The target was DNA-binding protein HU, with the sequence: MNKAQLAEKLHDMHAKKGMDTTKKHSEEVVDFVFDGITEALKKGDEVSIAGFGVFVTKQRKARTARNPRTGQTVQVPATTVPRFRAGKGLKEAVK

The starting binder was: HNISDEEARAVFQLLREELLEIAGMLQRKIDAGPDGSEGRRARGYLEITNIWIAFFEIMIAALSQ

Here is the predicted structure of the unmutated complex.
Amino acid sequence: MNKAQLAEKLHDMHAKKGMDTTKKHSEEVVDFVFDGITEALKKGDEVSIAGFGVFVTKQRKARTARNPRTGQTVQVPATTVPRFRAGKGLKEAVK
Amino acid sequence: HNISDEEARAVFQLLREELLEIAGMLQRKIDAGPDGSEGRRARGYLEITNIWIAFFEIMIAALSQ
């Protein structure tokens, strides 16, 4: 499924609820939501979905480490470590 | 501040994998045949989980083009 297919589903849902939206408007809404969530995750912000869980990213700093075999210093680049923290309801549902 | 497109794609792939594991647990719960309300709850969470899997798949594809 791509963004255009998702926008079509959104447009169909609005039509079923009696909302008069255009397909172009639905595409703009999908783009806006996707871009907002993507930007938050790329910045390391949390994305909290009430009743489901939280998407987070953690930044690990670039650092220097010692190669234990040779004793030489090595550059370890900064890394991003993603996590999903399931909310309480989801945790109970999977038990 | 912002990570590269390559880093972002890797992050989204790892989050998608975590969500696939959750979907698997929910599916196993559903397959175990719980009673009506418990079964509906697991199916509801699976539906939400699948929406987020689709979201990350879309984002991964967009960053690969």

All structures and binding outcomes described here were computed by a prediction model, and none was measured.

The first round made the mutation I22->F in helix 1 of the binder, where the isoleucine lay against F84 and L90 of the target. Carrying I22->F, the design was predicted to bind far more weakly than the starting sequence, which remained the template. The model could not place the variant reliably, so its new contacts were unknown. Phenylalanine kept the position hydrophobic, which suggested a problem of fit: a broad, rigid ring in a space suited to a compact branched chain.

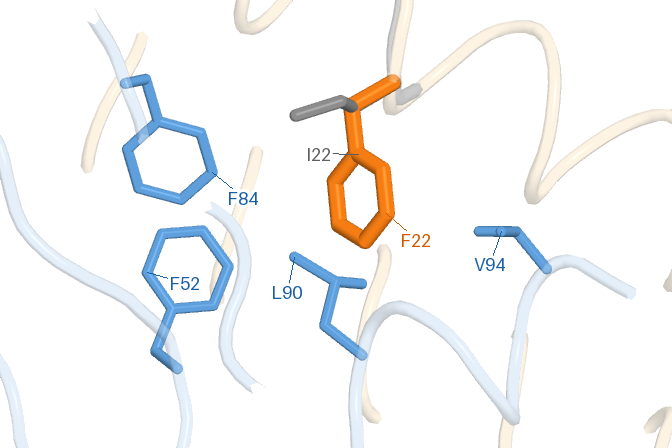
I22->F superimposed on the template's pose, with the old side chain in gray, the new one in orange and target residues F52, F84, L90 and V94 in blue. In every panel, a dashed line is a polar contact in that particular model; the description keeps to bonds found in a majority of the models.

The next round tried Y45->L in helix 2. The tyrosine made a hydrogen bond to the backbone of target G51 and touched target F52, G89, L90 and A93. Binding-wise, the Y45->L variant was predicted to be severely impaired, and it was dropped. No dependable complex emerged. Leucine had neither the flat ring nor the hydroxyl, and the loss of either could have been responsible.

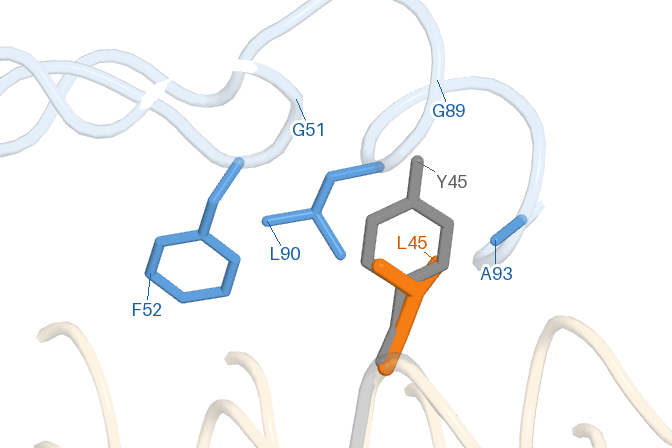
Y45->L overlaid on the template's pose, beside target G51, F52, G89, L90 and A93.

Y45->N put a small polar residue in place of the same tyrosine, which spanned the target surface from G51 to A93. According to the prediction, Y45->N made the binder far worse at holding the target, so the tyrosine stayed. The binding mode was again uncertain. Asparagine could form hydrogen bonds, but was probably too short to reach the same backbone or cover the nonpolar patch. Together, the two variants suggested that the site needed the reach and ring of tyrosine, perhaps along with its hydroxyl.

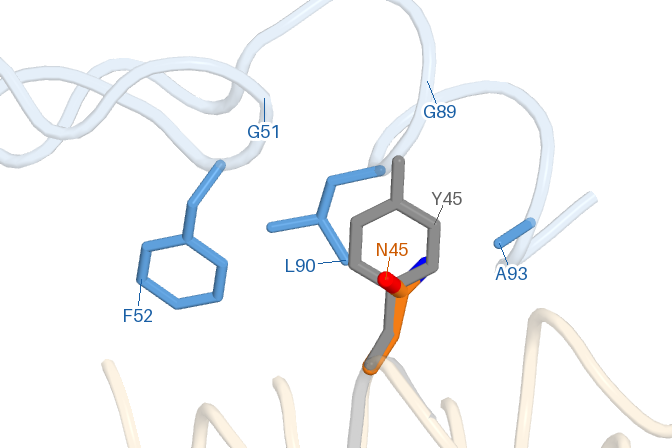
Y45->N overlaid on the template's pose, with target G51, F52, G89, L90 and A93.

A62->E changed a residue near the end of helix 2, where the alanine had no consistent contact with the target. The A62->E variant was set against the template, and its predicted binding was superior, so it became the new template. The glutamate reached target K3, while binder I58 lost touch with target M1. The likely benefit was a longer, negatively charged side chain beside a lysine that alanine had been too short to engage.

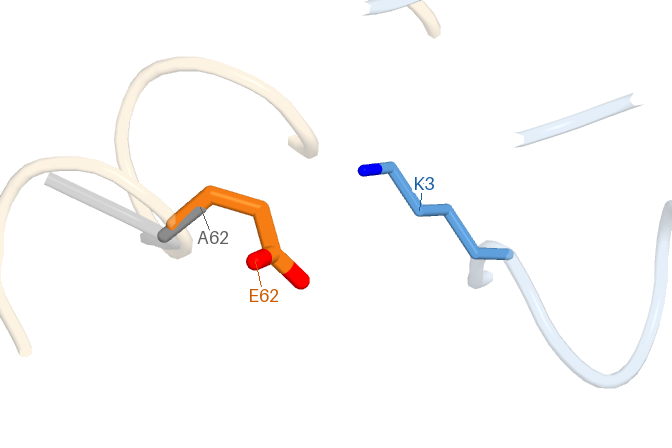
A62->E next to target K3.

With E62 in place, K29->W replaced a helix 1 lysine that was hydrogen-bonded to the backbone of K95, the target's C-terminal residue. Carrying K29->W, the design was expected to be a far weaker binder than the template, and the lysine was retained. The prediction gave no trustworthy arrangement of the two chains. A flexible, positively charged side chain plausibly suited the end of the target chain, where a bulky indole could not easily offer the same polar contact.

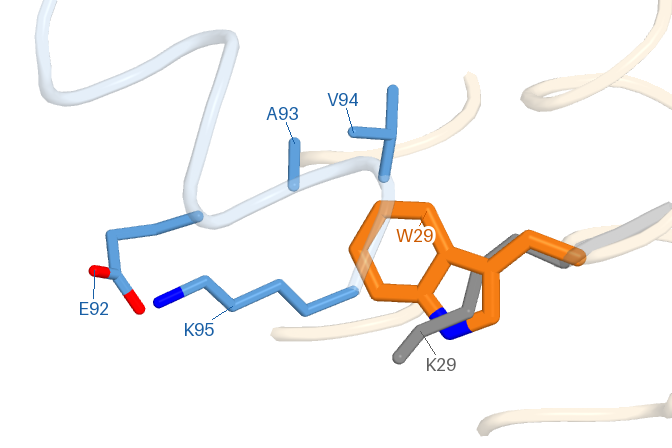
K29->W superimposed on the template's pose, near target E92, A93, V94 and K95.

I3->W fell in the binder's N-terminal loop. The isoleucine touched target K42 and T80, and its backbone was hydrogen-bonded to that of K42. Binding-wise, the I3->W variant was essentially unchanged in the prediction, and it was not carried forward. The tryptophan rested against target L41, K42 and T57, and binder I58 regained target M1. However, the backbone hydrogen bond went, as did the salt bridge from binder D5 to target K42 and the contacts of binder A8 and F12 with target K42 and L41, respectively. The gains and losses appeared to cancel.

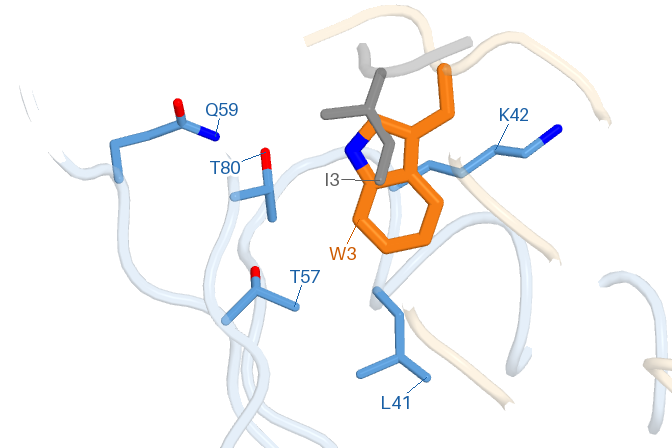
I3->W among target L41, K42, T57, Q59 and T80.

The following round made L15->F in helix 1, where the leucine met the target's strand residues F55, P82 and R83. According to the prediction, L15->F made the binder better at holding the target, and the mutation joined E62 in the template. The phenylalanine kept the leucine's partners and added target L41, T57 and F84, while binder I58 recovered its contact with target M1. The ring probably filled a largely nonpolar hollow that leucine had only partly occupied.

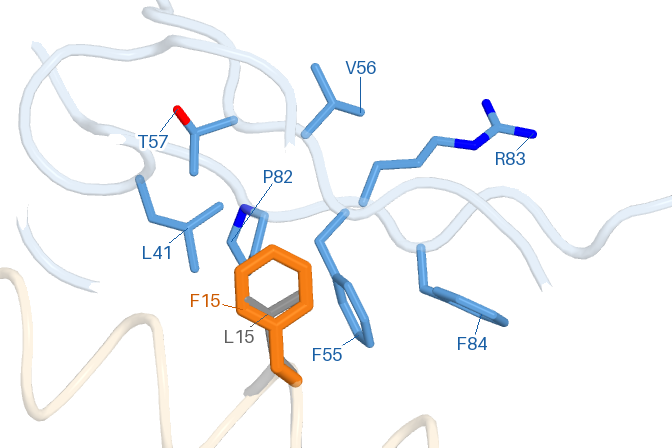
L15->F with target L41, F55, V56, T57, P82, R83 and F84.

I58->V shortened a helix 2 side chain that touched the target's M1, N2, K3 and F34. Set against the template, the I58->V variant showed inferior predicted binding and was discarded. Valine still met target K3 and F34 but no longer reached M1 or N2. Because both side chains were nonpolar and beta-branched, the likely difference was the extra carbon that let isoleucine extend to the target's N-terminus.

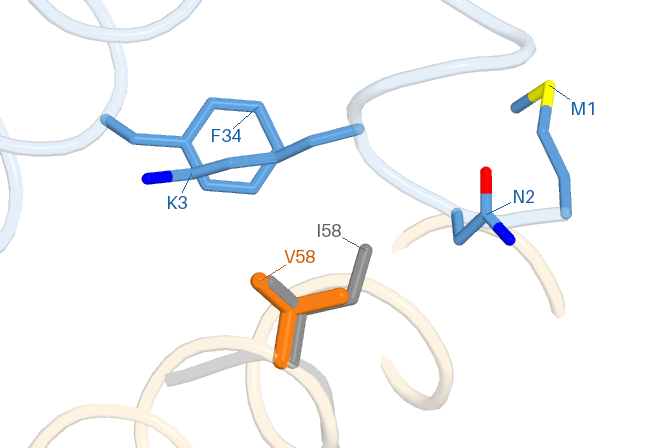
I58->V beside target M1, N2, K3 and F34.

V11->W was made in helix 1, at a valine that sat against target T80 and P82. Carrying V11->W, the design was predicted to bind more weakly than the template, which kept its valine. The tryptophan held those contacts and added target T57, and binder E18 came against target R83. Meanwhile binder I3 lost target T80 and its backbone hydrogen bond to target K42, and binder F15 lost target F84. The indole seemed to win its extra surface by displacing neighbours that were already well seated.

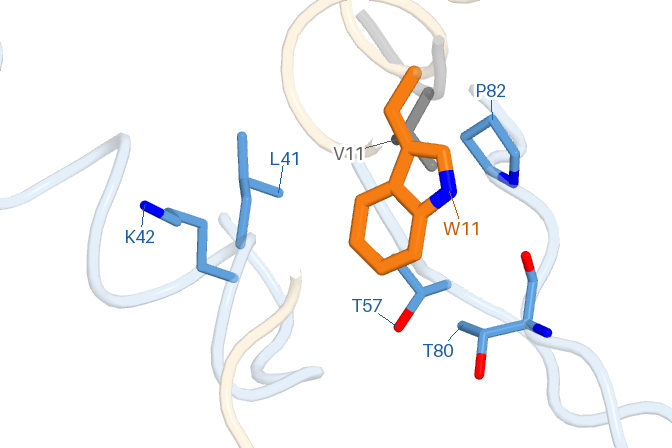
V11->W with target L41, K42, T57, T80 and P82.

M59->E introduced a charge in helix 2, where the methionine contacted F34 and T38 on a target helix. Binding-wise, the M59->E variant was modelled as greatly impaired, and the template stood. The variant had no well-defined position on the target. A plausible cause was the cost of stripping water from a carboxylate next to the ring of target F34.

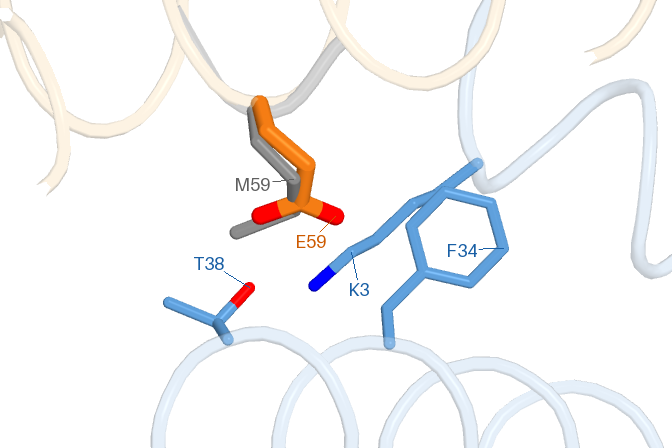
M59->E overlaid on the template's pose, near target K3, F34 and T38.

A42->G removed the methyl group of a helix 2 alanine that made no persistent contact with the target. According to the prediction, A42->G left the binder far worse at holding the target, and it was not adopted. The glycine made no lasting contact either, but the binder shifted on the target. Binder Y45 lost target F52, binder I58 lost target M1, and binder E18 lost its hydrogen bond to the backbone of target F84. Direct contacts at position 42 could not explain this. Glycine, a poor helix former, may have loosened the turn that supported Y45.

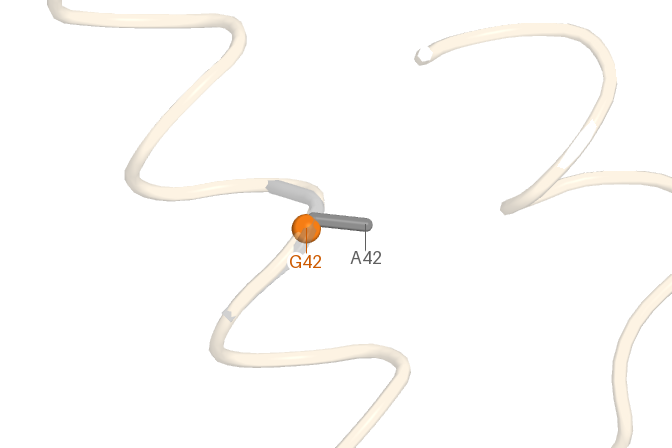
A42->G, with the template superimposed on the variant's pose and no target residue near enough to be shown.

W52->Y exchanged one aromatic residue for another in the middle of helix 2, where the tryptophan lay among target I37, I49, F52 and F55. When the W52->Y variant was set against the template, its computed binding was far inferior, so the tryptophan remained. Tyrosine kept target I49, F52 and F55 but lost I37, and the hydrogen bond from binder E18 to target F84 also disappeared. The smaller ring probably underfilled this hydrophobic pocket while bringing a hydroxyl into it.

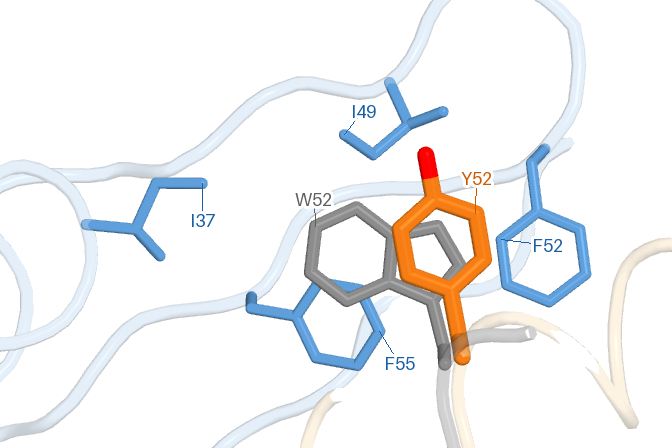
W52->Y among target I37, I49, F52 and F55.

M59->T returned to the binder methionine that touched target F34 and T38. Carrying M59->T, the design was predicted to be a stronger binder than the template, and T59 was carried forward with F15 and E62. The threonine touched only target T38, and binder E18 lost its hydrogen bond to the backbone of target F84, so the contacts did not explain the gain. Read alongside the glutamate variant, the result suggested that a small neutral side chain fitted where a negative charge did not. It also made the E18 hydrogen bond an unlikely sole cause of the losses in the two preceding rounds.

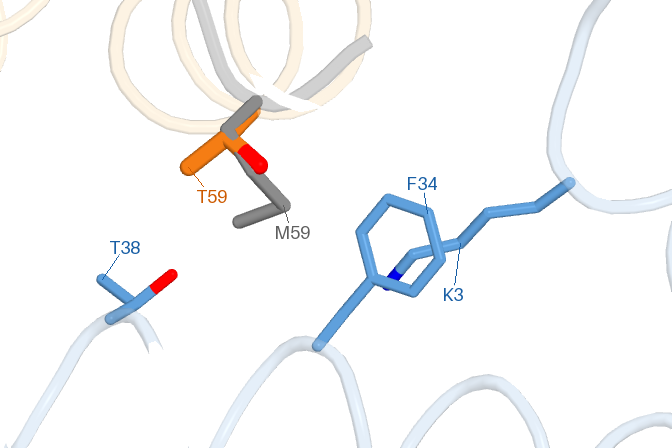
M59->T beside target K3, F34 and T38.

E18->Y replaced that helix 1 glutamate, which in the current template only grazed target F84. Binding-wise, the E18->Y variant was predicted to be heavily impaired, and it was set aside. The model did not settle on a credible complex, and the glutamate's sparse contacts offered little explanation. A tyrosine ring may have crowded the target around F84, or the negative charge may have been useful near target R83.

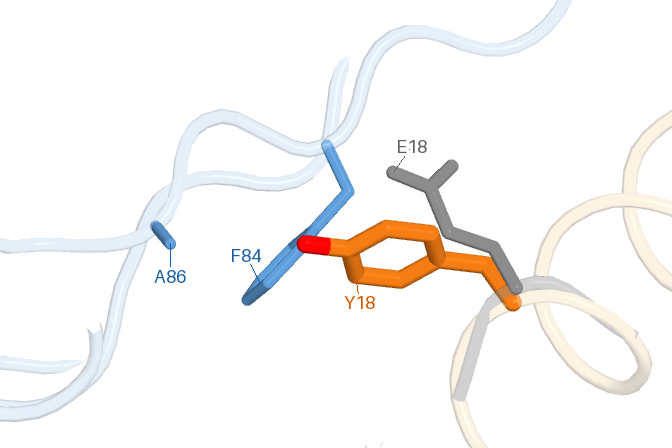
E18->Y superimposed on the template's pose, near target F84 and A86.

I22->T revisited the binder isoleucine that rested on target F84 and L90. According to the prediction, I22->T made the binder much worse at holding the target, and the template was left as it was. The variant's placement was too uncertain to yield contacts. Threonine kept the branching but was shorter and brought a hydroxyl to a nonpolar surface. With the earlier phenylalanine result, this pointed to a site that was selective for both size and hydrophobicity.

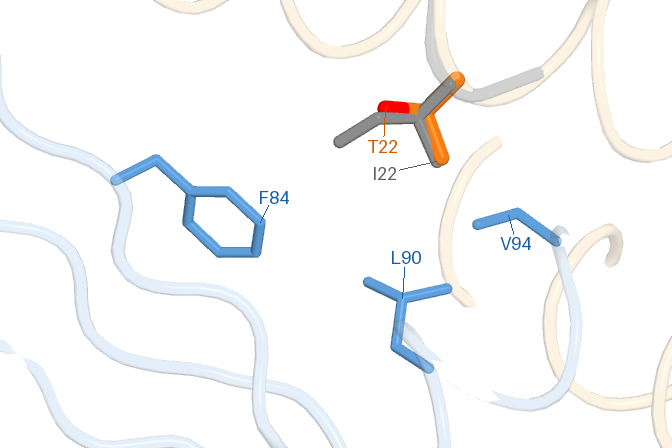
I22->T overlaid on the template's pose, with target F84, L90 and V94.

N2->W altered the binder's N-terminal loop at an asparagine that touched target K42. The N2->W variant was set against the template, and its predicted binding was about the same, so the asparagine was kept. The tryptophan lay against target E39 and K43 instead of K42. It probably traded one exposed contact for another of similar worth.

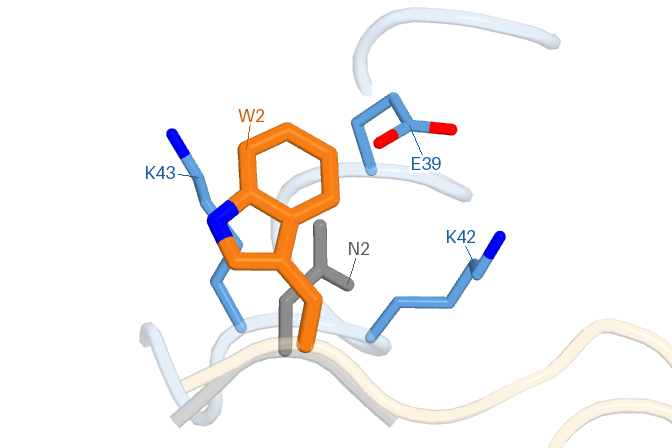
N2->W near target E39, K42 and K43.

L26->F enlarged a helix 1 leucine that met L90, A93 and V94 on the target's C-terminal helix. Carrying L26->F, the design was expected to bind far more weakly than the template, and the mutation was rejected. No reliable docking was obtained. The same substitution had helped at position 15, but here leucine probably filled the available space already, so that a ring would have pushed the helices apart.

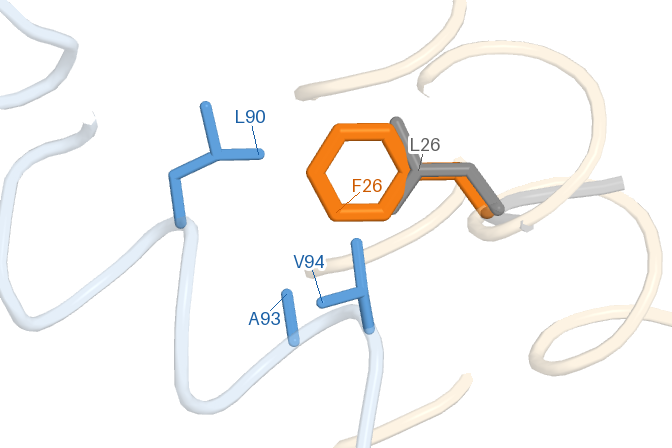
L26->F superimposed on the template's pose, beside target L90, A93 and V94.

The best design of the series combined L15->F, M59->T and A62->E, and it ranked far above the start in predicted binding. Its interface was modelled with confidence and included a salt bridge between binder E62 and target K3. Its sequence was: HNISDEEARAVFQLFREELLEIAGMLQRKIDAGPDGSEGRRARGYLEITNIWIAFFEITIAELSQ

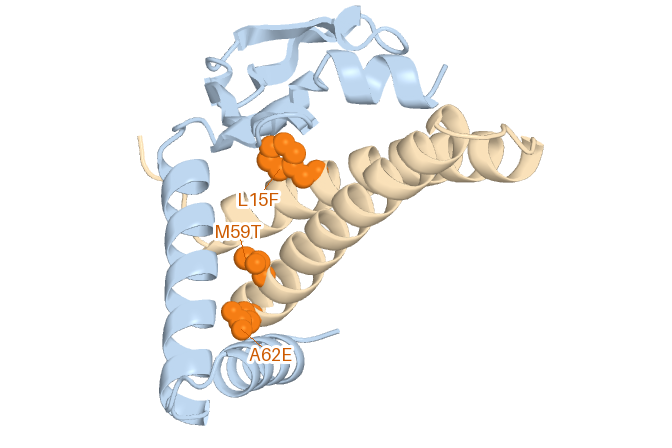
The whole final complex, with the target in pale blue, the binder in pale orange and the side chains that differ from the start as orange spheres.

Overall, the predictions favored a binder whose two helices covered the target's hydrophobic surface with closely fitted side chains. Aromatic residues suited three binder positions: phenylalanine at 15 against the target's strands, tyrosine at 45 bridging the target's G51 backbone and C-terminal helix, and tryptophan at 52 among target I37, I49, F52 and F55. Branched aliphatic residues did best at binder V11, I22, L26 and I58. Around that core, the predictions favored lysine at binder position 29 facing the target's C-terminus, glutamate at 62 facing target K3, and a small neutral threonine at 59 against target T38. They also favored keeping binder E18 and A42 over the replacements tried, although neither made much direct contact.

The predictions weighed against large rings at binder positions 11, 18, 22, 26 and 29, smaller side chains at 22, 45, 52 and 58, a negative charge at 59, and glycine at 42. Tryptophan at 2 or 3 in the binder's loop brought no clear predicted benefit. Added aromatic bulk was favored only at position 15, where the target appeared to have room for it.